User: A tryptophan flanked by two aspartates sits in a loop of my target, a DUF2442 domain-containing protein from Pseudomonadota. I have an 88-residue minibinder for that site.

Target: MIDVIGLRRLGDFRLEIAFSDGTIGVRDFAGVRDKTGAMAEPLKDPAFFARVFLNDGALTWPNGYDWDPISLHDEMQATGLLKRADAAE

Starting binder: GKGEEELARVRERVRAFARYLLEREAGKPPNQLIRELREFIREELKRVIKEKGLDPKDPETRKWYFENVHRIGGVFIPELKRILRERQ

Computed backbone of the complex, before any changes:
């Protein structure tokens, strides 16, 4: 089981995300500008996107939209965005 | 597109499983039900990849998978959360 346990806003659509397995990485969510659907549409506004918070280990937005933390972790690992937090020194 | 008929069937199965959770697993904590639905969505999409003989490491297959986890989850997870809050 993988949870998001840390979240830091880096500006625009970039988030630093720490996971319960001790990994950390930065993901650019700018791709939300190309998504369709009622739940994803508000995320296109940077002010709304910045209102992200953690709910039960998932990145969540005020309209209820969220990102599966296991899928997010898998994607960031597969694209080389994760490193061990203790190895960042 | 790729696996479009299978995606319709995945959505039907996800809806049926969400209904099962609400009807037969109501005694479990709400956050456990949410995690079970997330897992079901991921596993259904992985099953489609396997049944179609697609390489799960292929970049186009990975893109399809991640896009549909969030697209399908974006419909069913908020709805399940809402229903569970209303029952509390």
């Amino acid at each position: 089981m993988i949870d998001v346990i840390g979240l830091r806003r880096l500006g625009d659509f970039r988030l630093e995300i720490a996971f319960s397995d001790g990994t950390i990485g930065v993901r650019d969510f700018a791709g939300v500008r190309d998504k369709t659907g009622a739940m994803a549409e508000p995320l296109k506004d940077p002010a709304f996107f910045a209102r992200v918070f953690l709910n039960d280990g998932a990145l969540t937005w005020p309209n209820g939209y969220d990102w599966d933390p296991i899928s997010l972790h898998d994607e960031m690992q597969a694209t080389g965005l994760l490193k061990r937090a203790d190895a960042a020194e | 597109g790729k696996g479009e008929e299978e995606l319709a069937r995945v959505r039907e199965r996800v809806r049926a499983f969400a209904r099962y959770l609400l009807e037969r697993e109501a005694g479990k904590p709400p956050n456990q039900l949410i995690r079970e639905l997330r897992e079901f969505i991921r596993e259904e999409l992985k099953r489609v990849i396997k049944e179609k003989g697609l390489d799960p490491k292929d970049p186009e297959t990975r893109k399809w998978y991640f896009e549909n986890v969030h697209r399908i989850g974006g419909v069913f997870i908020p709805e399940l959360k809402r229903i569970l809050r209303e029952r509390q």

How do they meet?

Reply: Binder helices 2 and 3 lie against the target's D66, W67 and D68 and the surface around them. Every structure and effect here is predicted, and none rests on a binding measurement. Each mutant is made from, and compared with, the best design so far, the incumbent.

User: What does P78L/K81Q do?

Reply: In binder helix 3, P78 rests against target M39 and G64, while K81 forms a salt bridge with target D66. The pair is predicted to destabilize the complex greatly, leaving no reliable pose. Lost charge pairing or leucine's bulk could be responsible.

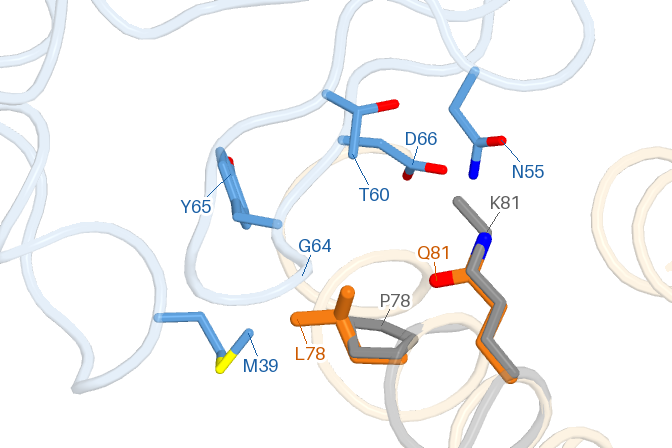
P78L/K81Q is laid onto the earlier pose near target M39, G64 and D66, with old side chains gray, new ones orange and target residues blue. Throughout, dashed lines are the polar contacts of just the one model drawn; the text counts only contacts that most of the models share.

User: And R71D?

Reply: R71, in helix 3, has no steady target partner. Aspartate is predicted to stabilize the complex greatly, and this mutant becomes the incumbent. D71 forms a salt bridge with target K35, so attraction probably replaces repulsion between two positive charges.

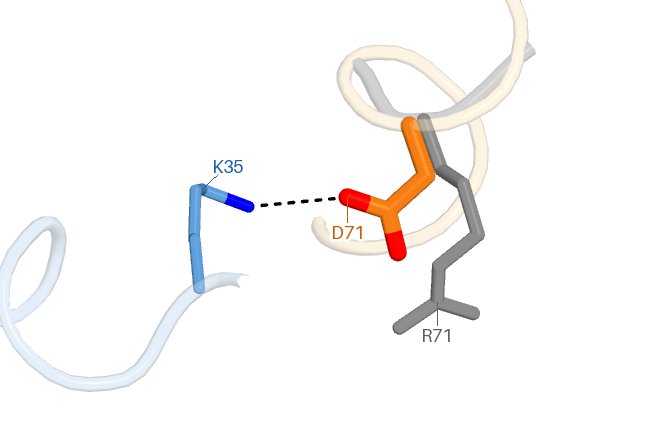
R71D is shown with target K35.

User: What about R38V?

Reply: From helix 2, R38 pairs with target D66 and lies against D68 and P69. A large destabilization is predicted, and the binder cannot be placed with confidence. A short, neutral valine presumably supplies neither the reach nor the charge this acidic loop favors.

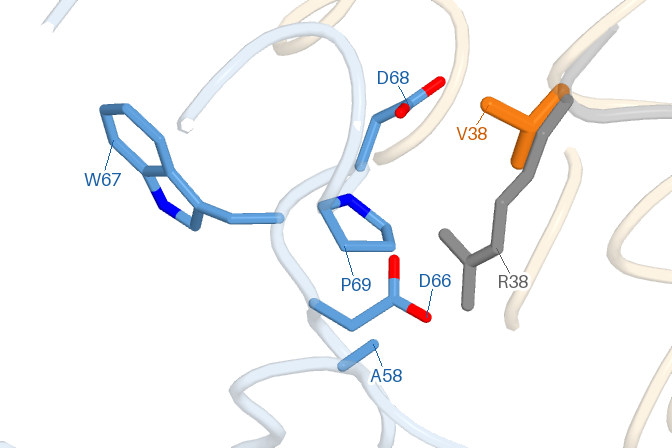
R38V is laid onto the earlier pose beside target D66, D68 and P69.

User: How does R85K compare?

Reply: R85, in helix 3, makes no lasting contact with the target. Predicted stability is about the same, so the incumbent stays. Lysine finds no partner either, and it preserves the charge.

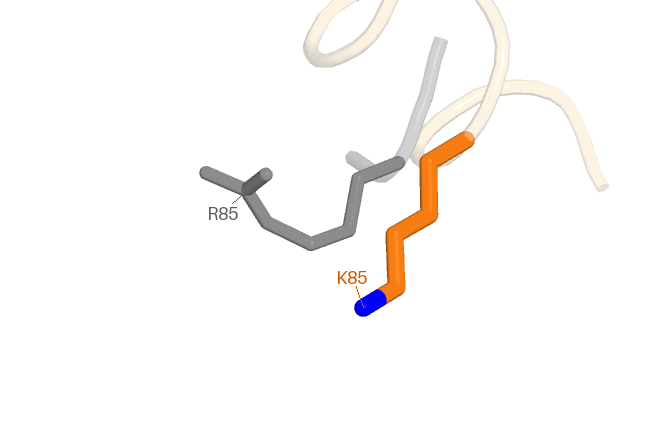
R85K is shown with no target residue close enough to draw.

User: What happens with E67A/H70Y?

Reply: Both are in helix 3, where E67 grazes target K35 and H70 leans on target W67 and D68. Together the replacements are predicted to stabilize the complex, and both carry forward. A67 still only grazes K35. Y70 touches target W67, S71 and E75 and hydrogen-bonds to E75, although binder V69 loses contact with target D68. Tyrosine's wider reach may explain the gain, but this mutant does not separate the two changes.

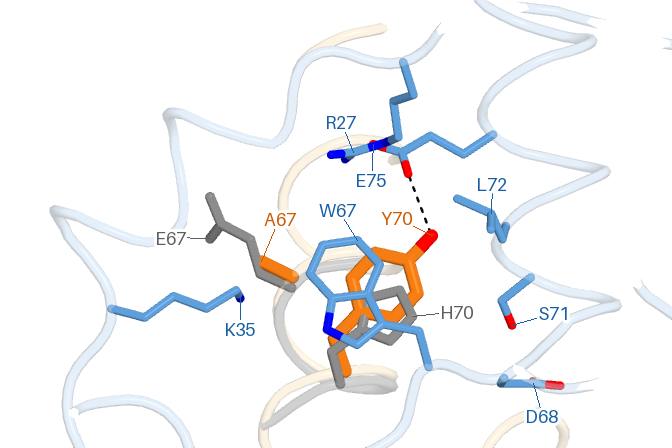
E67A/H70Y is shown with target K35, W67, S71 and E75.

User: And R62K/A67E?

Reply: In helix 3, R62 just brushes target A78, and A67 target K35. The prediction is essentially unchanged, so neither replacement is kept. Both contacts stay marginal, and binder V69 regains target D68. Since restoring glutamate seems to matter little, tyrosine probably supplies the preceding gain.

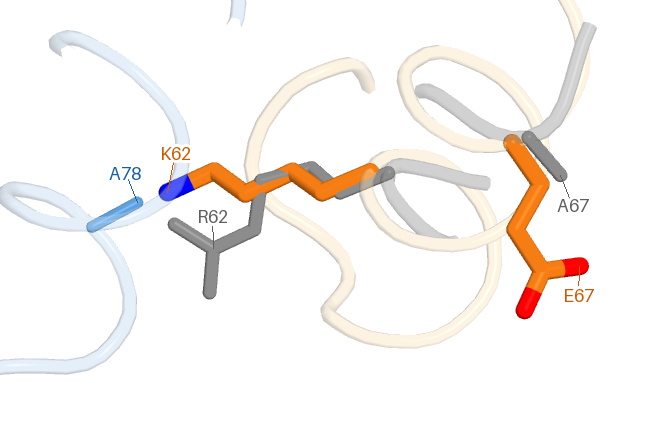
R62K/A67E is shown with target A78.

User: What does R42M do?

Reply: R42, in helix 2, lies against target D68 and I70 and forms a salt bridge with D68. Methionine is predicted to destabilize the complex severely, and no dependable pose emerges. It is long and flexible but uncharged, which suggests that nonpolar contact cannot substitute for the salt bridge.

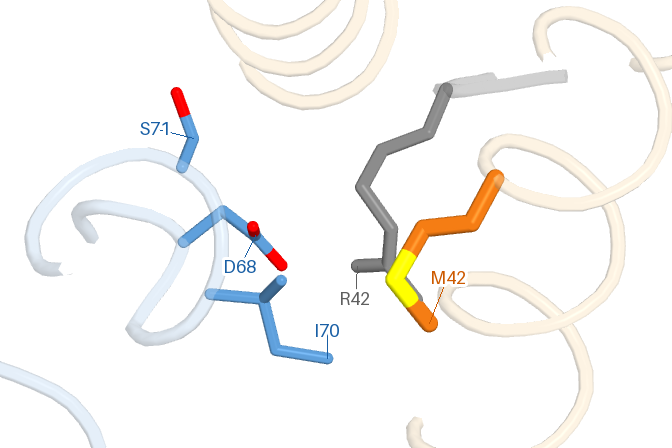
R42M is shown with target D68, I70 and S71.

User: How about Y70H/D71R?

Reply: Binder Y70 contacts target W67, S71 and E75, and D71 pairs with target K35. Returning both to their starting identities is predicted to destabilize the complex greatly. Histidine retains only W67, and arginine has no steady partner. Losing the E75 hydrogen bond and the K35 salt bridge likely outweighs a new hydrogen bond from binder R35 to the backbone of target D56.

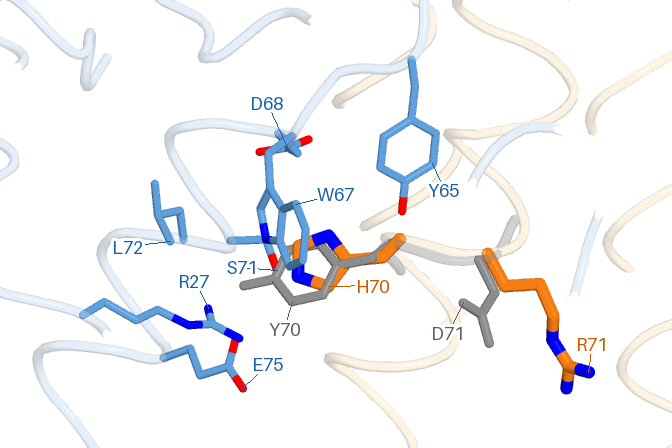
Y70H/D71R is shown with target W67, S71 and E75.

User: And R62K/Y70Q?

Reply: R62 skims target A78, while Y70 spans target W67, S71 and E75. This mutant is predicted to stabilize the complex and takes over as incumbent. K62 remains peripheral. Q70 keeps the W67 contact and hydrogen-bonds to target Y65 and the backbone of D66 and D68. Binder V69 regains target D68, while binder F66 loses target S71. Glutamine's amide both donates and accepts hydrogen bonds, which plausibly suits exposed loop backbone. It is the likelier cause, given the unchanged result for R62K/A67E.

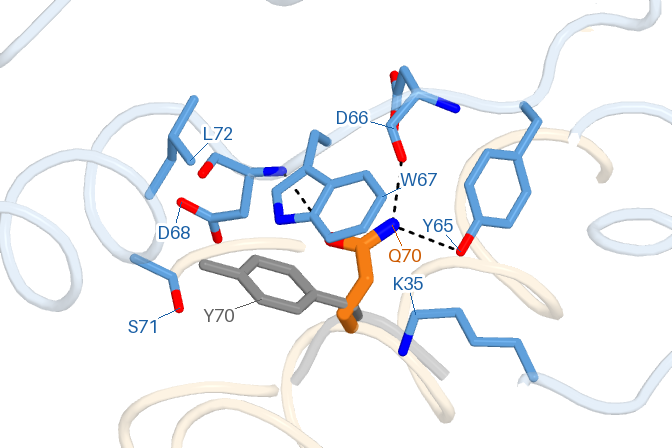
Y70Q is shown with target Y65, D66, W67 and D68.

User: What about G1M/Q70D?

Reply: G1, at the binder's tip, has no steady target contact, whereas Q70 bonds to the loop around target W67. Destabilization is predicted. The methionine gains no partner. D70 keeps target Y65 and W67 and adds a salt bridge to K35, but loses both backbone hydrogen bonds. Aspartate is shorter and cannot donate such bonds, and the new bridge apparently does not compensate.

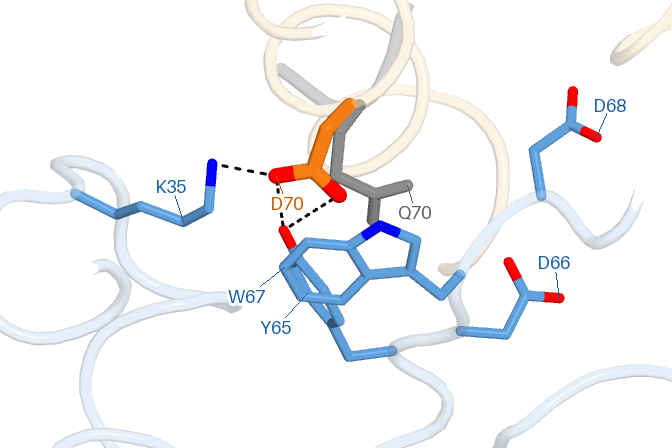
Q70D is shown with target K35, Y65, D66, W67 and D68.

User: How does F66H/Q70Y fare?

Reply: F66, in helix 3, rests on D74 and E75 of a target helix, and Q70 holds the neighboring loop. The combination is predicted to destabilize the complex sharply, with no trustworthy pose. Losing glutamine's bonds may contribute, but an earlier incumbent accommodates Y70, so the contacts do not explain the size of the drop.

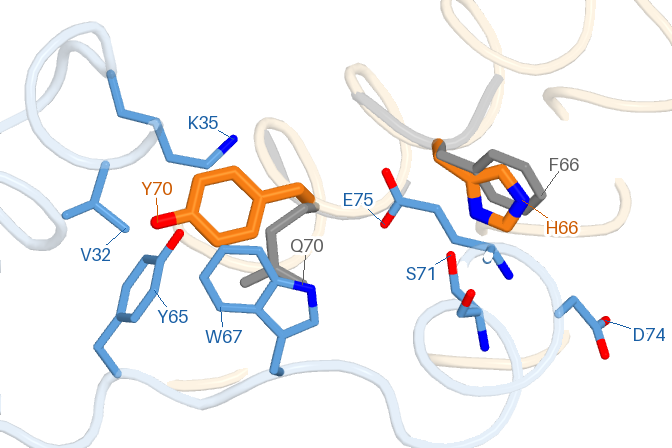
F66H/Q70Y is laid onto the earlier pose near target Y65, W67, D74 and E75.

User: And Q70F/D71E?

Reply: Q70 hydrogen-bonds to target Y65, D66 and D68, and D71 pairs with target K35. The predicted effect is destabilizing. F70 touches target W67, S71 and L72 without hydrogen bonding, and E71 leaves K35 to graze target T36. Either loss could matter, and keeping the negative charge does not by itself preserve the salt bridge.

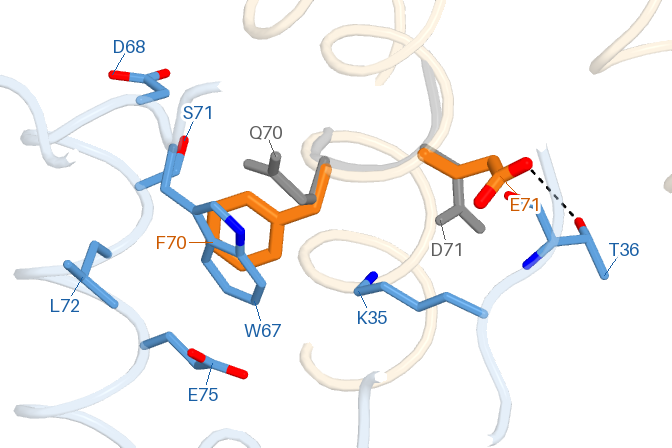
Q70F/D71E is shown with target K35, T36, W67, S71 and L72.

User: What does R42Y/F66N do?

Reply: R42 pairs with target D68 and touches I70, while F66 covers target D74 and E75. These replacements are predicted to destabilize the complex greatly. Y42 keeps both neighbors but trades the salt bridge for a hydrogen bond, and binder R38 now pairs with D68. N66 hydrogen-bonds to target S71 and D74. The missing charge at binder position 42 is a plausible cause, consistent with R42M, though asparagine may contribute.

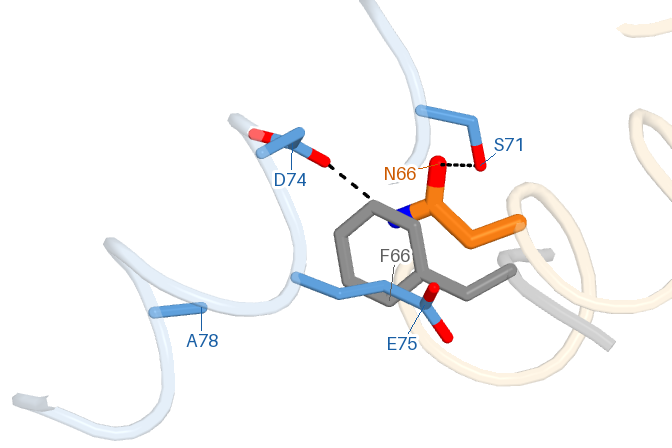
F66N is shown with target S71, D74 and E75.

User: And R42H/K81L?

Reply: R42 and K81 form salt bridges with target D68 and D66, respectively. The prediction is a large destabilization. H42 hydrogen-bonds to D68 and touches target I70 and S71, while L81 scarcely reaches target N55. Removing two positive charges beside the acidic loop probably costs more than these contacts return.

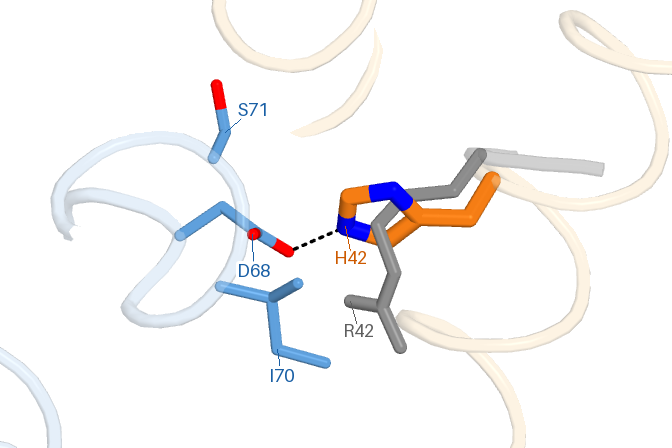
R42H is shown with target D68, I70 and S71.

User: What about R35N/F66Q?

Reply: R35, in helix 2, touches target M1 and pairs with D3 and D56, and F66 lies on target D74 and E75. This mutant is predicted to destabilize the complex heavily. N35 has no steady partner, while Q66 hydrogen-bonds to target S71 and keeps E75. The two lost salt bridges are the likely reason, although R35N is not isolated.

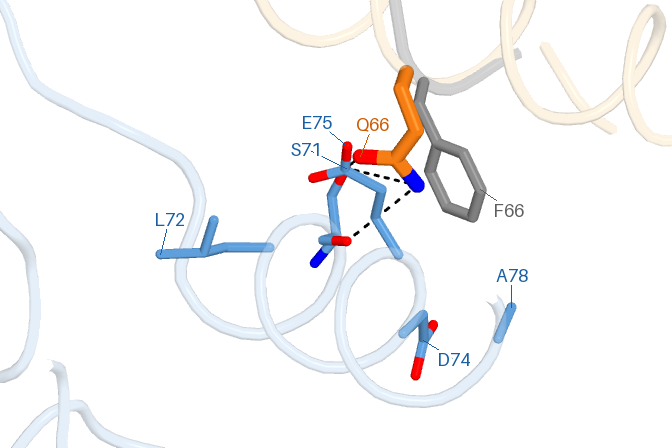
F66Q is shown with target S71, D74 and E75.

User: And F66H alone?

Reply: F66 sits against target D74 and E75. Histidine is predicted to leave stability about level, so the incumbent remains. It keeps both contacts and adds hydrogen bonds to target S71, while binder R35 and R38 lose their packing against target M1 and D68, respectively. Gains and losses may cancel. The drop with F66H/Q70Y therefore seems to come from Q70Y or from the combination.

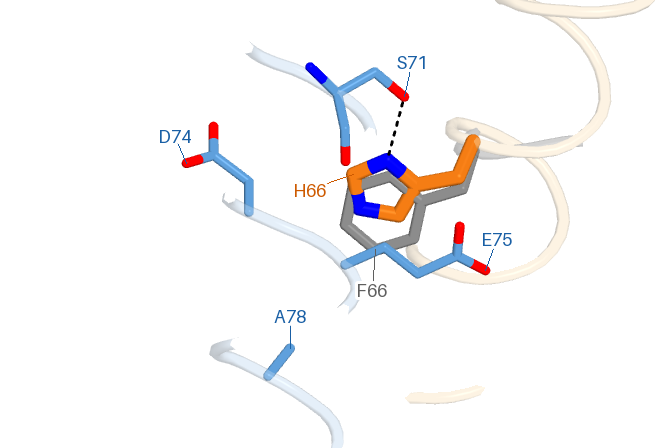
F66H is shown with target S71, D74 and E75.

User: Which design ranks highest overall?

Reply: The one carrying R62K/E67A/H70Q/R71D. Relative to the start, these replacements are predicted to stabilize the complex greatly, and the modelled interface is confident.

Final binder: GKGEEELARVRERVRAFARYLLEREAGKPPNQLIRELREFIREELKRVIKEKGLDPKDPETKKWYFANVQDIGGVFIPELKRILRERQ

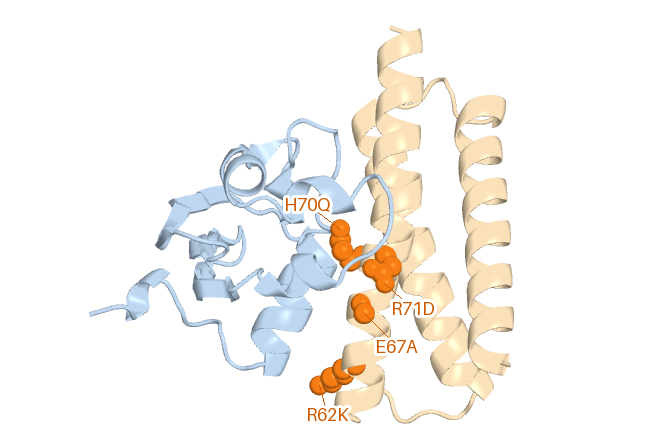
The final complex is shown with the target pale blue, the binder pale orange and side chains that differ from the start as orange spheres.

User: What does this target want from a binder?

Reply: The predictions favor long, positive side chains facing its aspartates: binder R38 at target D66 and binder R42 at target D68. Binder R35, at target D3 and D56, and binder K81, at target D66, also look worth keeping, as does P78 against target M39 and G64, though that evidence comes from paired replacements.

On helix 3, they favor aspartate at 71 opposite target K35, and glutamine at 70 to hydrogen-bond with the loop around target W67. Binder position 66 accepts phenylalanine or histidine against the target helix when Q70 is present, and binder positions 62, 67 and 85 seem indifferent to the replacements tried.

They disfavor neutralizing the interface arginines, putting a positive charge opposite target K35, and exchanging the amide at binder position 70 for a ring or an acid.